# Nanobody mutations against an alkyl hydroperoxide reductase family protein

A loop histidine, able both to pack against other side chains and to form hydrogen bonds, was the most distinctive residue of this site. It belonged to a Pseudomonadota protein of the alkyl hydroperoxide reductase/thiol specific antioxidant/Mal allergen family.

Target sequence: MADVQTDDSAAMRPARQSRQSEIDAELALGAAAAVASNALRAGSRAPLFTLSDRAGRRVSLDELLSAGPVVLHFFRGGWCTFAESSLADFAAGYEDVLALGASAVAIAPPCGSAVQRASGHLRELLDVDLQVARAYGVAFELPLRLRATYERLGYTRPAASEASRWLVPIPATFVLDRDGGAALVHVDVDYRKSLDIESLLRALKALQARHATGLHAMRERPGRSL

Starting nanobody: QVQLQESGGGLVQAGGSLRLSCAASGRIASRLTIGWFRQAPGKEREFVATVNPNGGSTVYADFVKGRFTLSRDNAKNMVYLQMNSLKPEDTAVYYCGASSWFGGYDSEEDYDYWGQGTQVTVSS

The two are predicted to dock like this:
Amino acid sequence: MADVQTDDSAAMRPARQSRQSEIDAELALGAAAAVASNALRAGSRAPLFTLSDRAGRRVSLDELLSAGPVVLHFFRGGWCTFAESSLADFAAGYEDVLALGASAVAIAPPCGSAVQRASGHLRELLDVDLQVARAYGVAFELPLRLRATYERLGYTRPAASEASRWLVPIPATFVLDRDGGAALVHVDVDYRKSLDIESLLRALKALQARHATGLHAMRERPGRSL
Amino acid sequence: QVQLQESGGGLVQAGGSLRLSCAASGRIASRLTIGWFRQAPGKEREFVATVNPNGGSTVYADFVKGRFTLSRDNAKNMVYLQMNSLKPEDTAVYYCGASSWFGGYDSEEDYDYWGQGTQVTVSS
Repeated sequence: MADVQTDDSAAMRPARQSRQSEIDAELALGAAAAVASNALRAGSRAPLFTLSDRAGRRVSLDELLSAGPVVLHFFRGGWCTFAESSLADFAAGYEDVLALGASAVAIAPPCGSAVQRASGHLRELLDVDLQVARAYGVAFELPLRLRATYERLGYTRPAASEASRWLVPIPATFVLDRDGGAALVHVDVDYRKSLDIESLLRALKALQARHATGLHAMRERPGRSL
Repeated sequence: QVQLQESGGGLVQAGGSLRLSCAASGRIASRLTIGWFRQAPGKEREFVATVNPNGGSTVYADFVKGRFTLSRDNAKNMVYLQMNSLKPEDTAVYYCGASSWFGGYDSEEDYDYWGQGTQVTVSS
């Protein structure tokens, strides 16, 4: 797998590296697209989970949902610069997410020993073996041709996966309503793109408006038949 | 963005009571977990009690169970720590902290915002 790691053609290196990086991204896109129809669909109930953060503290989805809507941001890991950029953008909007009454967490498998900085007040949950990503249908098997390249970037196979599973998250954003139903599903089979924060905030505002209407309906029609 | 202001500290005799208040301000203040910590001279800051944003979960340190009660008034963005049956060992500066995490965390490193503290002194 050709990843330009040498300096013997510096003048041509940016163009050749960019072309090879595009080829690698198209291969990953193709693999992710092949399984993208497995992603949790809007309107479906989201699988519950309990994951730990980097300090070992447990966070459960049902506890988060008890406080309001939940935004889940699946990302590839700290080894991927596009994933770091996406996480930074998501973290920059975090206070606006909270102000709209939602909780938000980022989810990725553990990556190497690199220091992971918390991006503002946003917490990263560690998805060991991509159990949660698989339950949400946002994981793909890394093609053989990309494995050496990804390992050089810092990708680490899931720890409990024996020698046969090379799983990578498909970047995705889910907005879950208080009842655990998926109100928005955004899957980025091309990891070079991500959901913009304004689109996320619009979805949360829409959900907030529906919740207010639902409370009015419940309050005015408590005696509706079984 | 988020600011926290403690009040209600003072001098009290052993067996007495005090009520501490934590006033939280900022547009996300009502979405934050609020915790109380205390620090006696020469000691590390230690967890006292915490309450989630919706008031549904309250966690207390073992050494204050039955004596301290934490309550939250989201309309006023206030959290109250009622301290009864006070002992000289309760003498400390009491701090309120706020965390963007939902959950009862007992570690100070999980808290992103802090007040300046209020002194509680319990005389024998």

All structures and mutation effects were inferred from computational predictions, not measured. Each round modified the baseline, meaning the best design up to that point. Residues were numbered sequentially along each chain, without an antibody scheme.

## Round 1: p.Glu109Asp, p.Asp110Ile and p.Asp112Asn

The CDR3 mutations p.Glu109Asp, p.Asp110Ile and p.Asp112Asn together came out ahead of the starting nanobody in the prediction. The original could not be placed reliably on the target. Now binder Asp109 formed a salt bridge with Arg57 on a target strand, binder Ile110 grazed the same arginine, and binder Asn112 brushed the target's loop histidine, His121. No mutation could be credited individually, and all three entered the baseline.

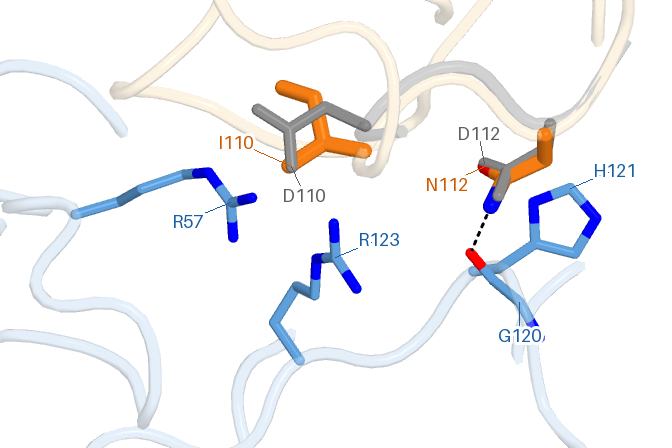
The mutations p.Asp112Asn and p.Asp110Ile, with old side chains in gray, new ones in orange, and target Arg57, Gly120, His121 and Arg123 in blue. In every panel, a dashed line is a polar contact in that particular model; some don't hold up in repeat predictions, and the text doesn't count them.

## Round 2: p.Asn112Asp

The CDR3 reversion p.Asn112Asp underperformed severely in silico. Asparagine had made only glancing contact with target His121, yet restoring the charge left the whole binding mode uncertain. So faint a contact did not explain so large an effect. The baseline kept Asn112.

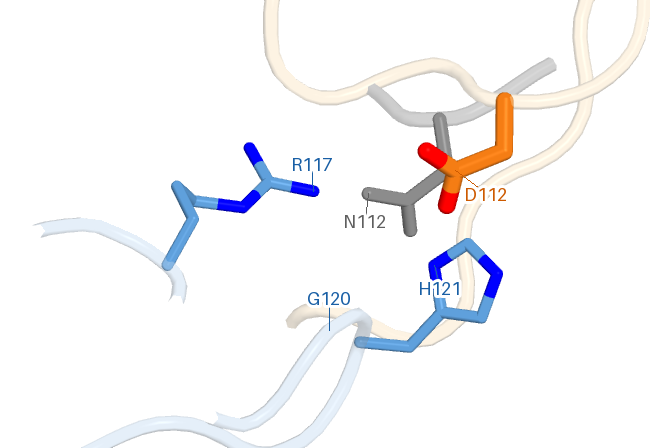
The p.Asn112Asp mutation beside target Arg117, Gly120 and His121.

## Round 3: p.Ser100Trp, p.Ser107Asp and p.Asn112Asp

Combining p.Ser100Trp, p.Ser107Asp and p.Asn112Asp in CDR3 was computed to be favorable. Binder Ser100 had rested against target Tyr94 and His121, hydrogen bonding to the histidine's backbone. The much larger tryptophan touched both, bonded to His121, and also reached Glu95 and Leu98 on the target helix.

Binder Asp107 formed a salt bridge with target Arg57, which serine had hardly reached, while binder Asp109 lost its own. Binder Asp112 packed against target His121, and binder Asn54 gained contact with target Ala67. The previous round's penalty for Asp112 apparently depended on its surroundings. All three mutations were carried forward.

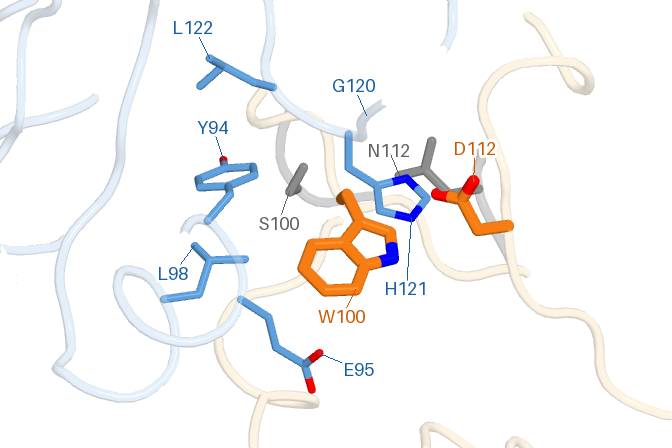
The mutations p.Ser100Trp and p.Asn112Asp with target Tyr94, Glu95, Leu98 and His121.

## Round 4: p.Ser57Asn, p.Phe102Pro and p.Asp107Ser

Together, p.Ser57Asn in CDR2 and p.Phe102Pro and p.Asp107Ser in CDR3 were predicted to be harmless but no improvement. Binder position 57 lost a marginal contact with target Glu63. Binder Phe102 had covered target Glu63, Leu64 and Ala67, whereas proline met Leu64 and Ser103. At target Arg57, binder Ser107 offered a hydrogen bond in place of a salt bridge, and binder Asp109 resumed its ion pair, perhaps compensating. The baseline was unchanged.

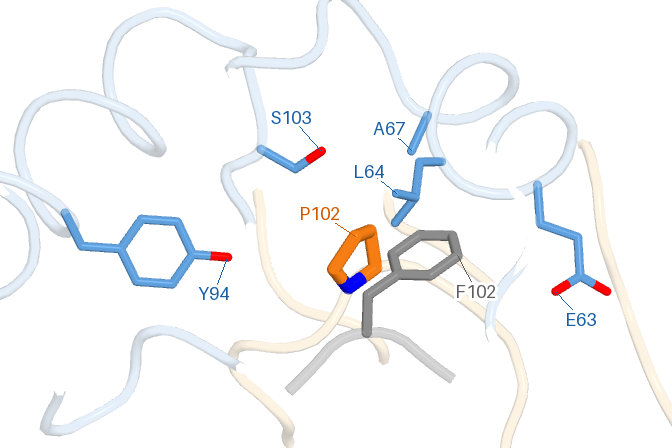
The p.Phe102Pro mutation near target Glu63, Leu64, Ala67 and Ser103.

## Round 5: p.Ile110Tyr

With p.Ile110Tyr in CDR3, the design came out far behind in the prediction. Isoleucine had only skimmed target Arg57, and the tyrosine variant had no dependable placement. The longer, rigid side chain may have fitted poorly, although the contacts could not establish this. Isoleucine stayed.

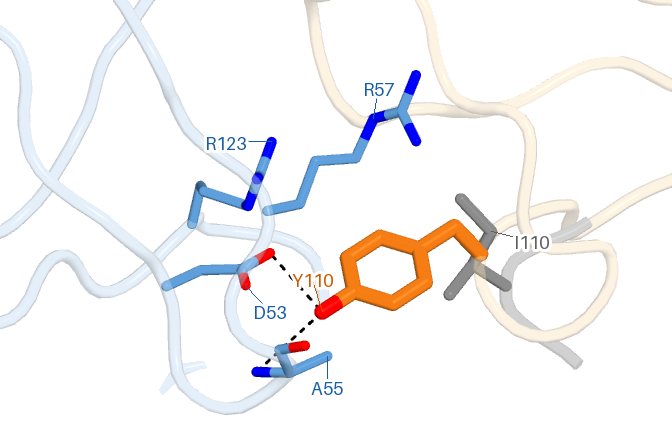
The p.Ile110Tyr mutation with target Asp53, Ala55, Arg57 and Arg123.

## Round 6: p.Asn54Asp, p.Trp100Leu and p.Tyr105Arg

The combination of p.Asn54Asp in CDR2 with p.Trp100Leu and p.Tyr105Arg in CDR3 was expected to reduce affinity sharply. In the baseline, binder Asn54 bonded to target Ser66 and touched Ala67, binder Trp100 spanned the target's helix and His121, and binder Tyr105 lay against target Arg57. The variant yielded no trustworthy complex. Losing the aromatic ring at 100 or bringing two arginines together could have contributed, but the causes were inseparable. None was kept.

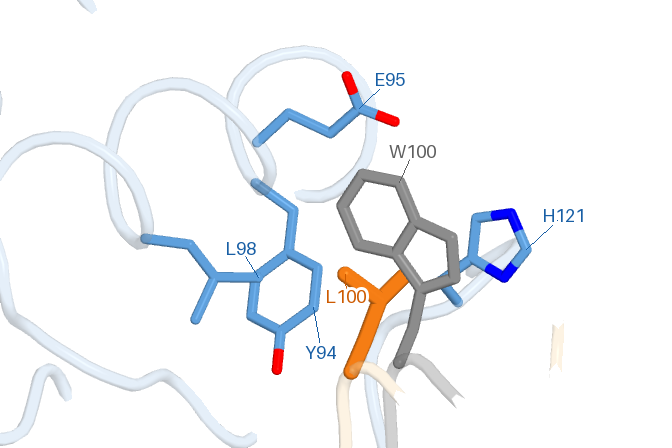
The p.Trp100Leu mutation facing target Tyr94, Glu95, Leu98 and His121.

## Round 7: p.Tyr105Asp

On its own, p.Tyr105Asp in CDR3 came out level with the baseline in the prediction. Tyrosine's packing against target Arg57 gave way to a salt bridge. Arginine's flat, charged end can pair with either a ring or a carboxylate, so the exchange was plausibly even. The mutation was not adopted in this round.

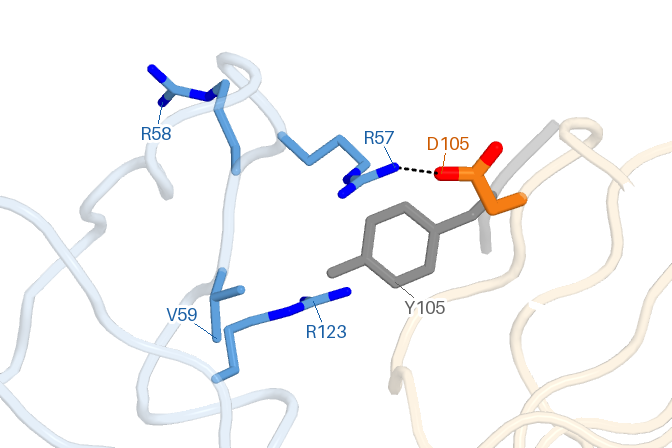
The p.Tyr105Asp mutation beside target Arg57, Arg58, Val59 and Arg123.

## Round 8: p.Tyr105Asp, p.Asp109Glu and p.Asp112His

A CDR3 variant carrying p.Tyr105Asp, p.Asp109Glu and p.Asp112His outperformed the baseline in silico. This time binder Asp105 replaced the tyrosine's packing with only faint contacts to target Arg57 and Arg123. Binder Glu109 just reached Arg57, where aspartate had lacked a lasting partner, and binder His112 lay against target His121 as its predecessor had. These contacts did not account for the gain. The trio joined the baseline.

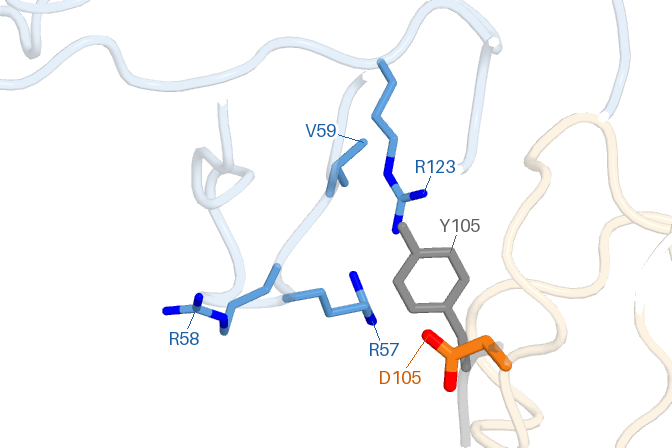
Target Arg57, Arg58, Val59 and Arg123 around the binder's p.Tyr105Asp mutation.

## Round 9: p.Trp100Phe

In CDR3, p.Trp100Phe was computed to be unfavorable. Phenylalanine preserved the packing with target Tyr94, Glu95, Leu98 and His121, along with the hydrogen bond from the binder's backbone to Tyr94. Lacking a side-chain donor, however, it lost the bond to His121, and binder Arg27 also stopped packing against target Glu95. This suggested that a ring alone supplied only part of what the position needed. The baseline retained tryptophan.

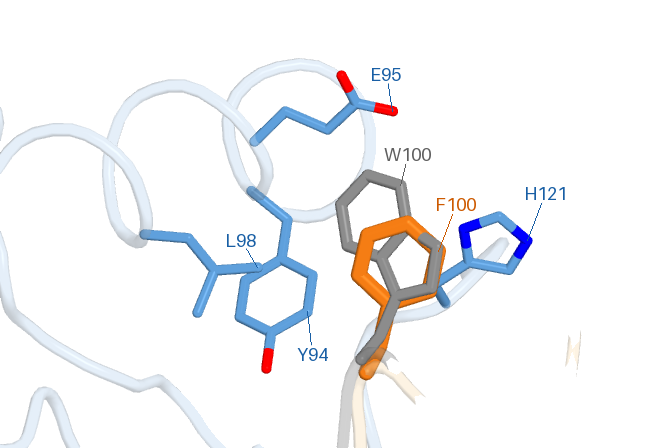
The p.Trp100Phe mutation among target Tyr94, Glu95, Leu98 and His121.

## Round 10: p.Phe102Pro

Tested alone, p.Phe102Pro in CDR3 was predicted to be helpful. Proline kept phenylalanine's contacts with target Leu64 and Ser103, while binder Pro53 took over the one with target Ala67. The compact ring may have stiffened CDR3 or let CDR2 settle closer. Binder Arg27 again lost its packing against target Glu95, so that contact seemed dispensable. Pro102 was carried forward.

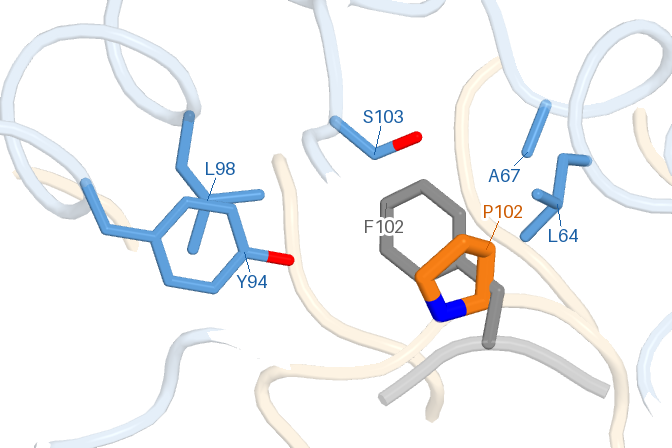
The p.Phe102Pro mutation with target Leu64, Ala67, Tyr94, Leu98 and Ser103.

## Round 11: p.Pro53Lys

The CDR2 mutation p.Pro53Lys was predicted to be very harmful. Proline had nestled against target Ala67, and with lysine no convincing binding mode emerged. A long, charged chain probably suited this small nonpolar contact badly, and the loop may also have missed proline's rigidity. The mutation was discarded.

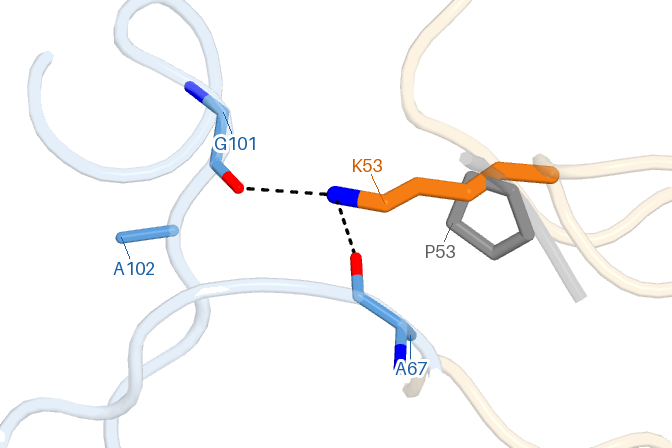
The p.Pro53Lys mutation near target Ala67, Gly101 and Ala102.

## Round 12: p.Trp100Tyr

The CDR3 mutation p.Trp100Tyr was expected to enhance affinity. Tyrosine maintained the backbone bond to target Tyr94 and the packing across Tyr94, Glu95, Leu98 and His121, but exchanged tryptophan's hydrogen bond to His121 for one to Glu95. Since phenylalanine had fallen short, the hydroxyl, a good donor to a carboxylate, was the likely advantage. Tyr100 entered the baseline.

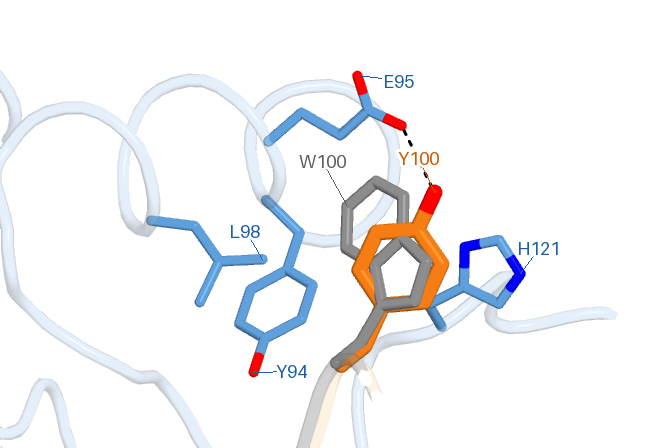
The p.Trp100Tyr mutation among target Tyr94, Glu95, Leu98 and His121.

## Round 13: p.Tyr100Ser

Shortening the same side chain through p.Tyr100Ser was computed to be strongly unfavorable. Of tyrosine's contacts, only the backbone bond to target Tyr94 survived. In CDR2, binder Pro53 left target Ala67, and binder Asn54 lost its bonds to target Gly101 and Arg178. New contacts from binder Arg31 to target Leu98 and from binder Tyr113 to target His121 did not compensate. The ring appeared to help seat the wider interface, and it was retained.

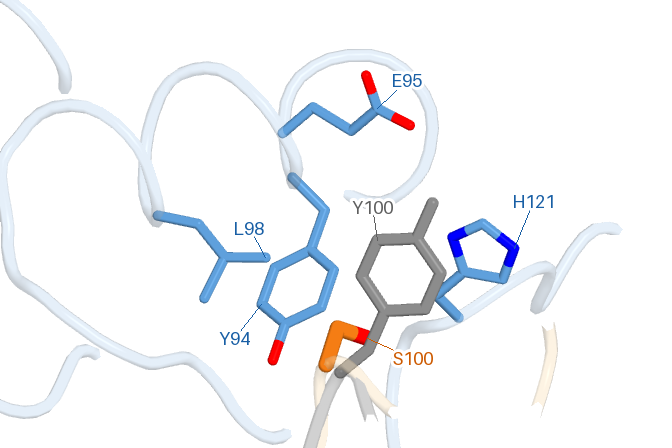
The p.Tyr100Ser mutation facing target Tyr94, Glu95, Leu98 and His121.

## Round 14: p.Pro102Phe, p.Gly104Pro and p.Asp107Ser

The CDR3 set p.Pro102Phe, p.Gly104Pro and p.Asp107Ser underperformed by a wide margin in silico. Binder Phe102 touched target Leu64, Ala67 and Ser103, as proline did in this baseline, and its backbone added a bond to target Arg123. Binder Pro104 grazed target Glu63, where glycine had made no consistent contact. Binder Ser107 reduced the salt bridge with target Arg57 to a hydrogen bond.

Elsewhere, binder Arg31 traded its hold on target Ala99 for a bond to the Leu98 backbone, and binder Pro53 left target Ala67. Moving a proline may have distorted CDR3, but no cause was isolated. The baseline stood.

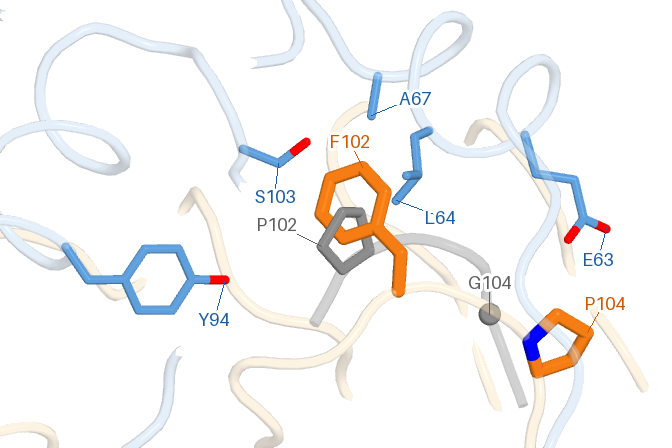
The mutations p.Pro102Phe and p.Gly104Pro with target Glu63, Leu64, Ala67 and Ser103.

## Round 15: p.Tyr100Ser, p.Asp105Tyr and p.Asp107Ser

Restoring three original CDR3 residues through p.Tyr100Ser, p.Asp105Tyr and p.Asp107Ser put the design far behind in the prediction. Binder Ser100 kept the backbone bond to target Tyr94 and bonded to His121, but lost the ring's packing. Binder Tyr105 lay against target Arg57 and Arg123 and bonded to the latter, whereas aspartate had merely brushed Arg57. Binder Ser107 again replaced a salt bridge with a hydrogen bond.

Binder Tyr113 gained a bond to target His121, while binder Arg31 lost its contacts with target Leu98 and Ala99. Extra hydrogen bonds seemingly could not offset these losses, and the set was dropped.

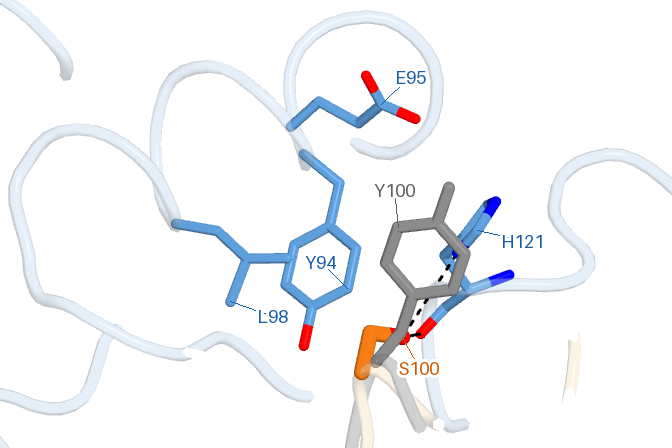
Target Tyr94, Glu95, Leu98 and His121 around the binder's p.Tyr100Ser mutation.

## The resulting design and the target's preferences

The round 12 design was the best overall and came out far ahead of the start in the prediction, with a confidently modelled interface. It carried p.Ser100Tyr, p.Phe102Pro, p.Tyr105Asp, p.Ser107Asp, p.Asp110Ile and p.Asp112His.

Final nanobody: QVQLQESGGGLVQAGGSLRLSCAASGRIASRLTIGWFRQAPGKEREFVATVNPNGGSTVYADFVKGRFTLSRDNAKNMVYLQMNSLKPEDTAVYYCGASYWPGGDDDEEIYHYWGQGTQVTVSS

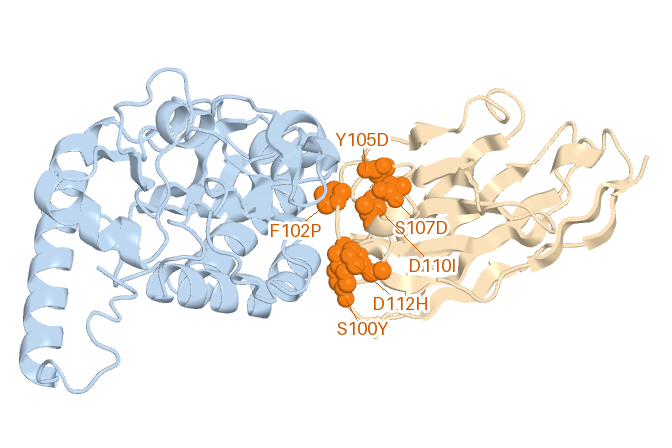
The whole final complex, with the target in pale blue, the binder in pale orange, and side chains that differ from the start as orange spheres.

The predictions most clearly favored a hydrogen-bonding aromatic at binder position 100, preferably tyrosine, set against target Tyr94, Glu95, Leu98 and His121. They also favored compact prolines at binder positions 53 and 102, which together covered target Leu64, Ala67 and Ser103.

In the preferred complex, binder Asp107 and Ile110 met target Arg57 with a negative charge and an aliphatic surface, and binder His112 lay against target His121, although Asp107 and His112 were never tested alone. Binder Asn54 bonded to target Ala67, Gly101 and Arg178. Among positions never varied, binder Arg27 paired with target Glu95 and Asp96, binder Ile28 and Arg31 covered target Ala99, and binder Trp101 engaged target His121 and Arg123.

The predictions argued against serine or phenylalanine at binder position 100, lysine at 53 and tyrosine at 110, and they tolerated aspartate at 112 only alongside other CDR3 changes.